The target is a gamma-butyrobetaine hydroxylase-like N-terminal domain-containing protein from Planctomycetaceae.

Target sequence: MDPTPVELKKLEGENALLIGWDDGQRRRYTYGELRKACPCVTCRNEKKQAAADPVKLPILTPLEAQPVQVDKMSLAGNYAYRITFSDGHNTGLFTFEHLRELGEVVE

Starting nanobody, numbered sequentially along the chain: QLQLVESGGGLVQAGGSMRLSCAASRNSDFLYMGWHRQAPGKQRELVAKIVIKRIDYADSVKGRFTISRDNTKNTVYLQMNSLKVEDTAVYYCAAFDLLDLSEYWGQGTQVTVSS

A model of the two together, with the target as the first chain:
């Protein structure tokens, strides 16, 4: 049975989302964790490049150097969120199954 | 700013029926839309909500009230059957908008059930 989100809150001052799930579990996700975990092709390629050449350090634009935020979300069917980050990145779909593997359980 | 506009309230005899409507002022992608109520001297309580495809009802209205949403997902309805005097309250529409990660409330509509 795939979990369904039933609650969503921005945790002001924490740079994190709270997602409540239909089984009663609540999980906290930092924006940085979500951004790092983006499953899109571009992000997968960047992870491959970093692993292949760990000496090369990325040069960040001023926007990319700031703490990332989540600007908005939308539903993809009944199985995923599309998340738009403050650095403009919005090409990955975070399935609800994937989101249950991220973050930390909270009460 | 998103606006939620309720309509359909009024006076009804006990045992009667009434349908409330709530329309959102813009197209959006909502995590949930639903209805709450507040009777005089009581705390606001959930009546019914649609979360994605799940529908939740308060125990006190199960079997009597039905929540539904139109094809555009901008309007939610509450069909209230077998109304009781204790259903008398101000009914508020609420929605959580994913575009700005915020919850919005309507101004409320009065439902009065007379014996």
């Amino acid at each position: 049975m795939d979990p369904t989100p039933v609650e969503l809150k921005k945790l002001e001052g924490e740079n994190a989302l709270l997602i409540g799930w239909d089984d009663g579990q609540r999980r906290r996700y930092t924006y940085g964790e979500l951004r790092k975990a983006c499953p899109c092709v571009t992000c997968r390629n960047e992870k491959k490049q970093a692993a292949a050449d760990p000496v090369k350090l990325p040069i960040l634009t001023p926007l990319e150097a700031q703490p990332v935020q989540v600007d908005k979300m939308s539903l993809a069917g009944n199985y995923a969120y599309r998340i738009t980050f403050s650095d403009g990145h919005n090409t990955g779909l975070f399935t609800f199954e994937h989101l249950r593997e991220l973050g930390e359980v909270v009460e | 700013q998103l606006q939620l506009v309720e309509s359909g309230g009024g006076l009804v005899q006990a045992g009667g029926s009434m349908r409330l409507s709530c329309a959102a002022s813009r197209n959006s992608d909502f995590l949930y839309m639903g209805w709450h109520r507040q009777a005089p001297g009581k705390q606001r309580e959930l009546v019914a909500k649609i979360v994605i495809k799940r529908i939740d009802y308060a125990d006190s209205v199960k079997g009597r009230f039905t929540i539904s949403r139109d094809n555009t997902k901008n309007t939610v309805y509450l069909q209230m059957n077998s109304l009781k005097v204790e259903d008398t309250a101000v009914y508020y529409c609420a929605a959580f908008d994913l575009l700005d990660l915020s919850e919005y409330w309507g101004q409320g509509t009065q439902v009065t059930v007379s014996s």

All structures and binding effects described here are computed predictions, not measurements.

## Mutant 1: position 31

Consider asparagine in place of the binder's Leu31, which is predicted to improve binding. In CDR1, leucine rests against the target's Glu7 and Leu8. Asparagine keeps the Leu8 contact and hydrogen-bonds to target Tyr81, suggesting that a small amide suits this partly polar spot. Elsewhere, binder Lys49 gains a hydrogen bond to the target's Val6 backbone, while binder Leu101 leaves target Lys10. This mutant becomes the running best.

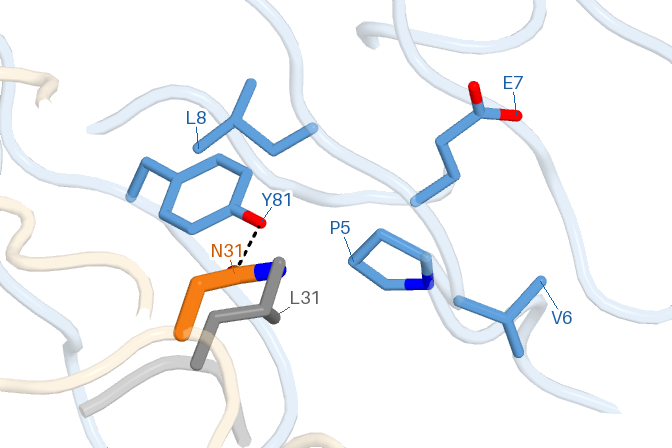
Asparagine in place of Leu31 near target Leu8 and Tyr81, with the old side chain gray, the new one orange and target residues blue. Each close-up shows one of several predicted models, with close polar atoms joined by dashes; the description keeps to bonds found in a majority of the models.

## Mutant 2: positions 52, 99 and 101

With tyrosine in place of Ile52, lysine in place of Leu99 and valine in place of Leu101, predicted binding deteriorates sharply. Ile52, in CDR2, sits among the target's Pro5, Leu75, Asn78 and Phe96. In CDR3, Leu101 meets target Val70 and Met73, while Leu99 only grazes the surface. Tyrosine may be too bulky, but the mutant cannot be placed reliably, and no single substitution can be blamed.

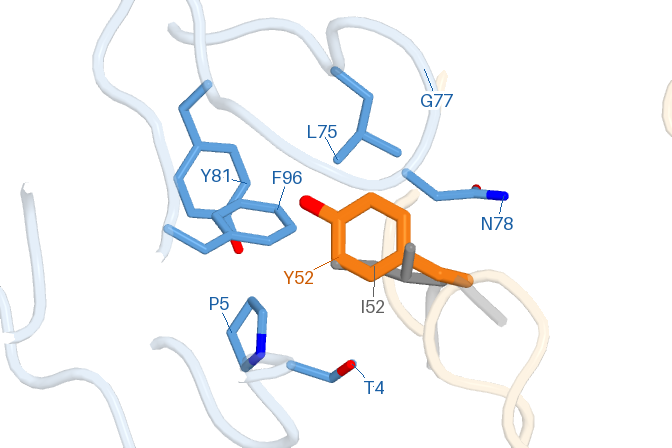
Tyrosine in place of Ile52, laid onto the earlier design's pose, near target Pro5, Leu75, Asn78 and Phe96.

## Mutant 3: positions 29, 31 and 99

One would expect the mutant with tyrosine in place of Asp29, valine in place of Asn31 and phenylalanine in place of Leu99 to bind far more weakly than the running best. No trustworthy complex emerges. Asp29 had hydrogen-bonded to the target's Leu75 backbone and Asn31 to its Tyr81, so removing both polar CDR1 side chains is a plausible cause.

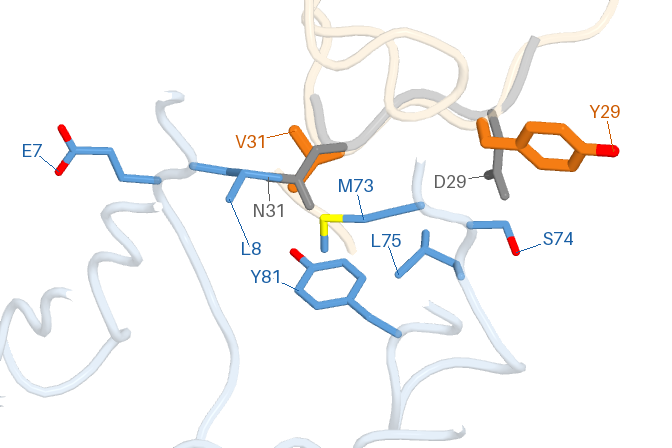
Valine in place of Asn31 and tyrosine in place of Asp29, near target Ser74, Leu75 and Tyr81.

## Mutant 4: position 29

Consider leucine in place of Asp29 alone, which is predicted to worsen binding greatly. Leucine still touches target Ser74, but loses both the packing and the backbone hydrogen bond with Leu75. The two side chains branch alike, so the carboxylate's ability to accept a hydrogen bond is probably what matters.

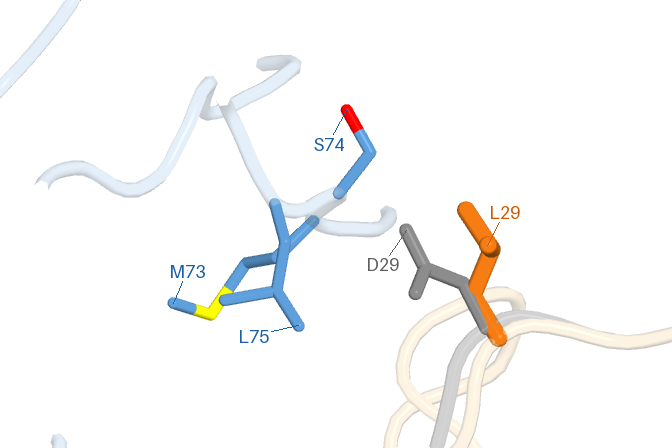
Leucine in place of Asp29, beside target Met73, Ser74 and Leu75.

## Mutant 5: position 98

With phenylalanine in place of Leu98, modelled binding falls steeply. This CDR3 leucine pairs its backbone with that of target Met73 and nestles against Met73, Ser74, Leu75 and Tyr81. The mutant has no dependable binding mode. A rigid ring may not fit while the backbone stays paired with the target strand.

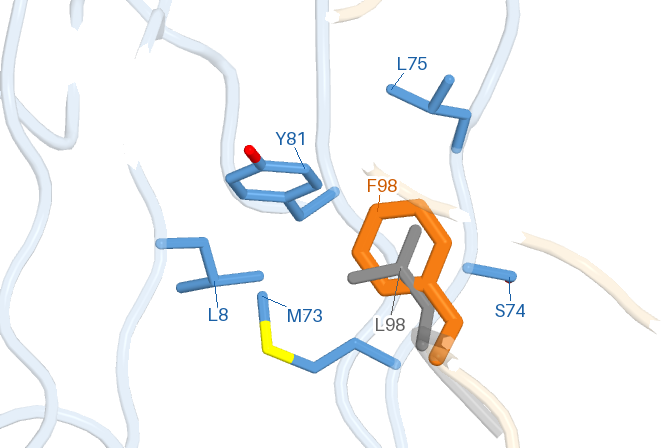
Phenylalanine in place of Leu98, near target Met73, Leu75 and Tyr81.

## Mutant 6: positions 51 and 99

One would expect isoleucine in place of Val51, together with serine in place of Leu99, to give tighter binding than the running best. Position 51 still contacts target Val6, and position 99 still only brushes target Asp71 through Met73. Binder Asn31 gains a hydrogen bond to the target's Pro5 backbone, binder Lys49 loses its bond to Val6, and binder Leu101 trades target Val70 for Lys10.

Isoleucine may cover Val6 better, or serine may suit a largely unengaged position, but the contacts do not settle it. Both substitutions are carried forward.

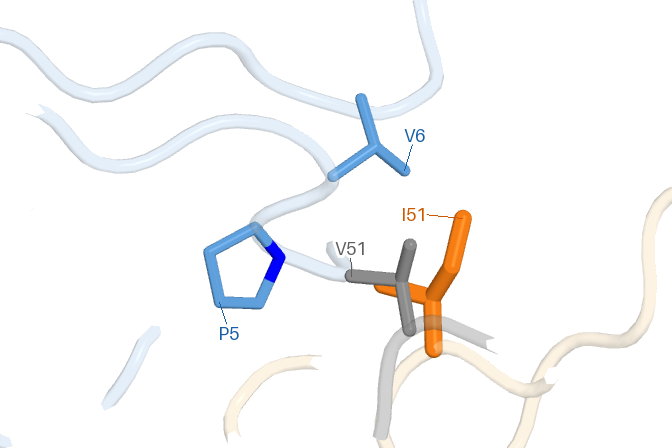
Isoleucine in place of Val51, beside target Pro5 and Val6.

## Mutant 7: positions 31 and 53

Consider leucine in place of Asn31 and histidine in place of Lys53, which together are predicted to worsen binding. Leucine lies against target Pro5, Glu7 and Leu8 but forfeits both of asparagine's hydrogen bonds. Histidine, in CDR2, touches target Thr4 and Asn78 but lacks lysine's salt bridge to Asp2. Extra packing seems a poor exchange for these polar interactions, consistent with the first mutant.

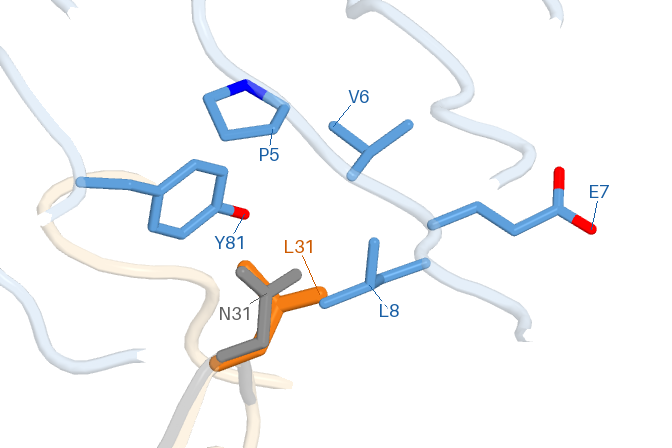
Leucine in place of Asn31, near target Pro5, Glu7, Leu8 and Tyr81.

## Mutant 8: position 52

For the mutant with methionine in place of Ile52, computed binding deteriorates severely. Methionine keeps the target's Leu75, Asn78 and Phe96 as neighbours, but touches Thr4 instead of Pro5. Binder Asn31 also loses its hydrogen bond to that proline's backbone. Hydrophobicity alone appears insufficient here, and isoleucine's compact, branched shape may help seat both loops.

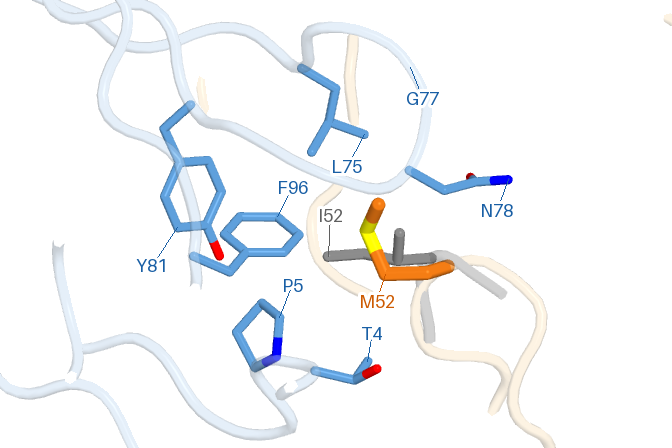
Methionine in place of Ile52, among target Thr4, Pro5, Leu75, Asn78 and Phe96.

## Mutant 9: positions 29, 31 and 51

One would expect arginine in place of Asp29, glutamate in place of Asn31 and tryptophan in place of Ile51 to weaken binding drastically. The old residues supply hydrogen bonds to target Leu75, Pro5 and Tyr81, plus packing on Val6. All three replacements are larger, so crowding is plausible, though the complex is too uncertain to show it.

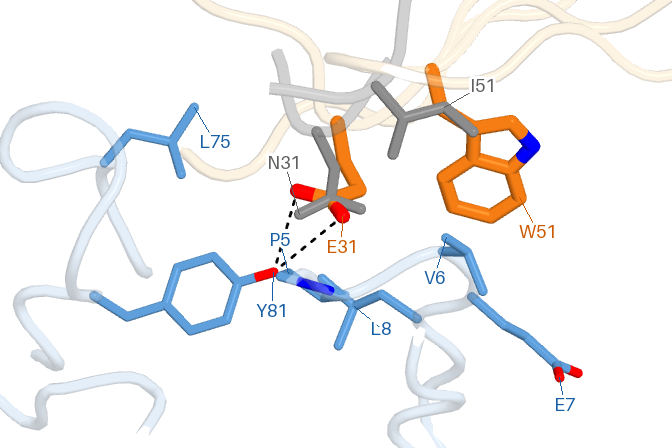
Glutamate in place of Asn31 and tryptophan in place of Ile51, near target Pro5, Val6 and Tyr81.

## Mutant 10: positions 30, 96 and 101

Consider tyrosine in place of Phe30, leucine in place of the binder's Phe96 and isoleucine in place of Leu101, which together are predicted to improve binding. Position 30 still skims target Leu75, and position 96 still meets target Leu8. Ile101 keeps the target's Lys10 and Met73 and adds Leu8, while binder Arg54 loses a contact with target Val6.

Two aliphatic side chains may fit around Leu8 more snugly, although no substitution is tested alone. All three join the running best.

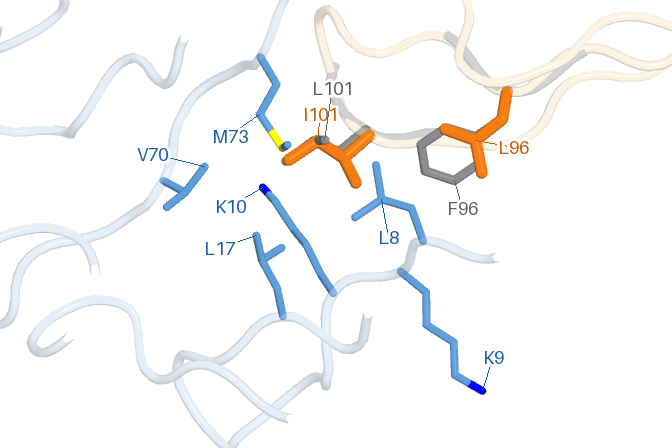
Isoleucine in place of Leu101 and leucine in place of binder Phe96, near target Leu8, Lys10 and Met73.

## Mutant 11: positions 29 and 99

With leucine in place of Asp29 and glutamate in place of Ser99, predicted binding deteriorates. Glutamate turns a marginal contact into a salt bridge with target Lys72. Leucine lies against target Ser74 and Leu75, again without the backbone hydrogen bond. The drop is smaller than with Leu29 alone, so the bridge may compensate partly, but the running best has also changed since then.

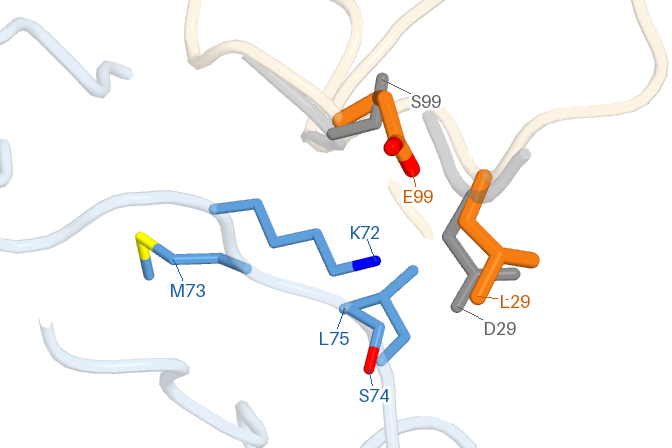
Leucine in place of Asp29 and glutamate in place of Ser99, along target Lys72 through Leu75.

## Mutant 12: positions 52 and 53

One would expect the mutant with histidine in place of Ile52 and asparagine in place of Lys53 to bind more weakly than the running best. Histidine hydrogen-bonds to target Tyr81 but gives up Thr4, Asn78 and Phe96. Neutral asparagine loses the salt bridge to target Asp2, and binder Asn31 loses its bond to target Pro5. One new hydrogen bond apparently cannot repay those losses.

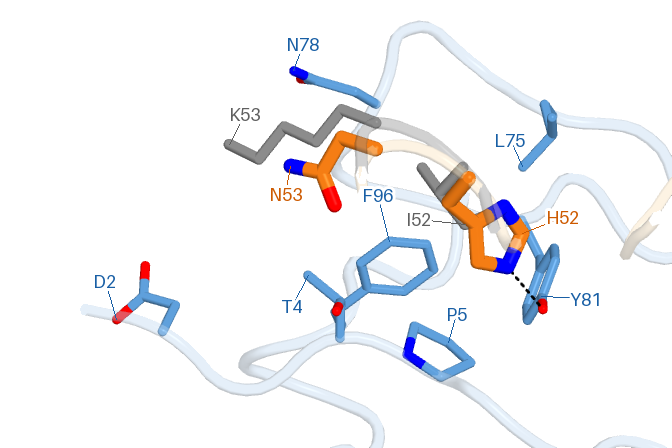
Histidine in place of Ile52 and asparagine in place of Lys53, near target Asp2, Asn78, Tyr81 and Phe96.

## Mutant 13: positions 29, 31 and 101

Consider leucine in place of Asp29, valine in place of Asn31 and threonine in place of Ile101, a combination computed to bind far worse. No convincing pose results. Leucine and valine cannot make the CDR1 side-chain hydrogen bonds, and threonine offers less nonpolar surface where isoleucine meets target Leu8, Lys10 and Met73. Any of these could contribute.

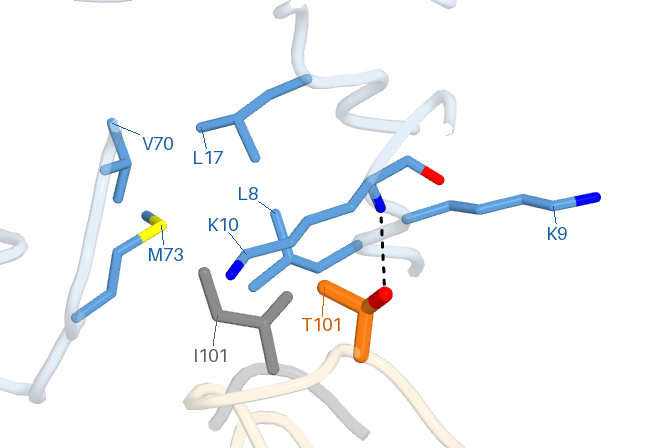
Threonine in place of Ile101, near target Leu8, Lys10 and Met73.

## Mutant 14: positions 96, 99 and 101

With asparagine in place of Leu96, glycine in place of Ser99 and leucine in place of Ile101, modelled binding drops sharply. Asn96 scarcely reaches target Leu8, and Leu101 loses it while keeping the target's Lys10 and Met73. Uncovering Leu8 is a likely cost, and glycine may also loosen CDR3.

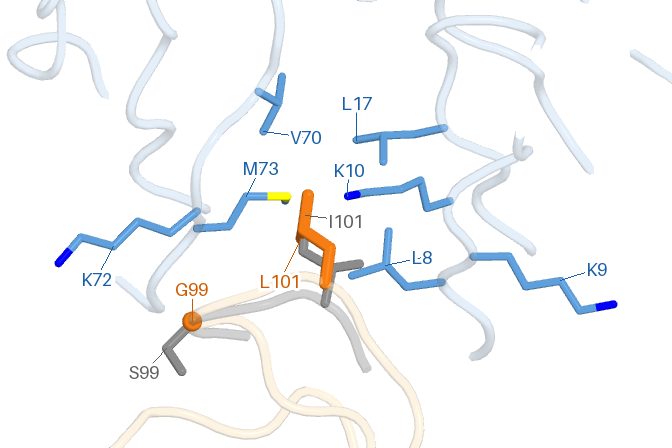
Leucine in place of Ile101 and glycine in place of Ser99, near target Leu8, Lys10, Lys72 and Met73.

## Mutant 15: positions 52, 96 and 101

One would expect alanine in place of Ile52, methionine in place of Leu96 and phenylalanine in place of Ile101 to give much weaker binding. The mutant's position on the target is unresolved. Alanine probably leaves a gap between target Pro5, Leu75 and Phe96, while the other two substitutions may disturb the fit around target Leu8.

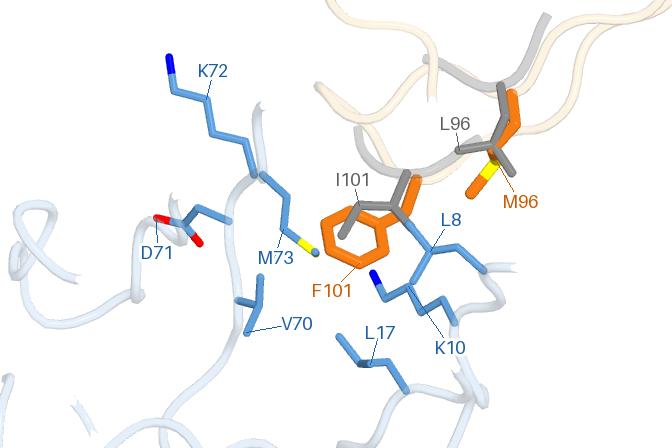
Phenylalanine in place of Ile101 and methionine in place of Leu96, near target Leu8, Lys10 and Met73.

## Mutant 16: positions 30 and 31

Consider valine in place of Tyr30 and arginine in place of Asn31, which are predicted to worsen binding greatly. Position 30 loses its faint touch on target Leu75. Arginine abandons the target's Pro5 and Tyr81, lying against Leu75 and hydrogen-bonding to Asn78 and the Gly77 backbone.

Binder Tyr32 and Arg54 gain hydrogen bonds to target Tyr81 and the Asp22 backbone, respectively, but binder Asp29 loses its Ser74 contact and Leu75 bond. The interface seems to shift into a poorer arrangement despite the new bonds.

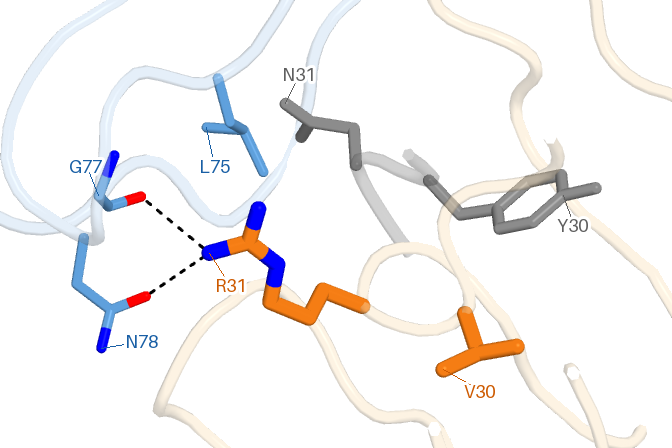
Arginine in place of Asn31 and valine in place of Tyr30, with the old binder laid onto the new pose, near target Leu75, Gly77 and Asn78.

## What the target wants

The best design overall is mutant 10, predicted to bind far better than the start, with a confidently modelled interface. It carries the new residues Tyr30, Asn31, Ile51, Leu96, Ser99 and Ile101.

Final sequence: QLQLVESGGGLVQAGGSMRLSCAASRNSDYNYMGWHRQAPGKQRELVAKIIIKRIDYADSVKGRFTISRDNTKNTVYLQMNSLKVEDTAVYYCAALDLSDISEYWGQGTQVTVSS

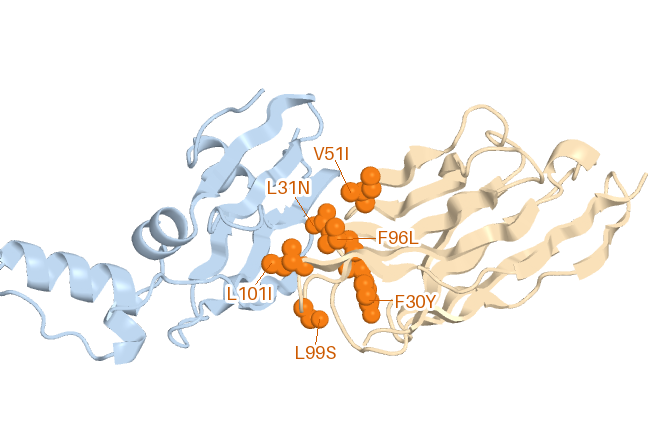
The whole final complex, with the target pale blue, the binder pale orange and side chains that differ from the start as orange spheres.

In CDR1, the predictions favor short polar side chains: aspartate at 29 for the target's Leu75 backbone, and asparagine at 31 for its Pro5 backbone and Tyr81. In CDR2, they favor isoleucine at 52 against target Pro5, Leu75 and Phe96. Isoleucine at 51 on target Val6 and lysine at 53 opposite target Asp2 also look suitable, though neither is tested alone.

In CDR3, they favor branched aliphatic residues: leucine at 98 along the target's Met73 strand and, on evidence from combined substitutions, leucine at 96 and isoleucine at 101 around target Leu8. Binder positions 30 and 99 make little direct contact in the best design.

The predictions argue against hydrophobic or long side chains at 29 and 31, reshaping Ile52, a phenyl ring at 98, and uncovering target Leu8. They give little reason to chase a new hydrogen bond or salt bridge at the expense of these contacts.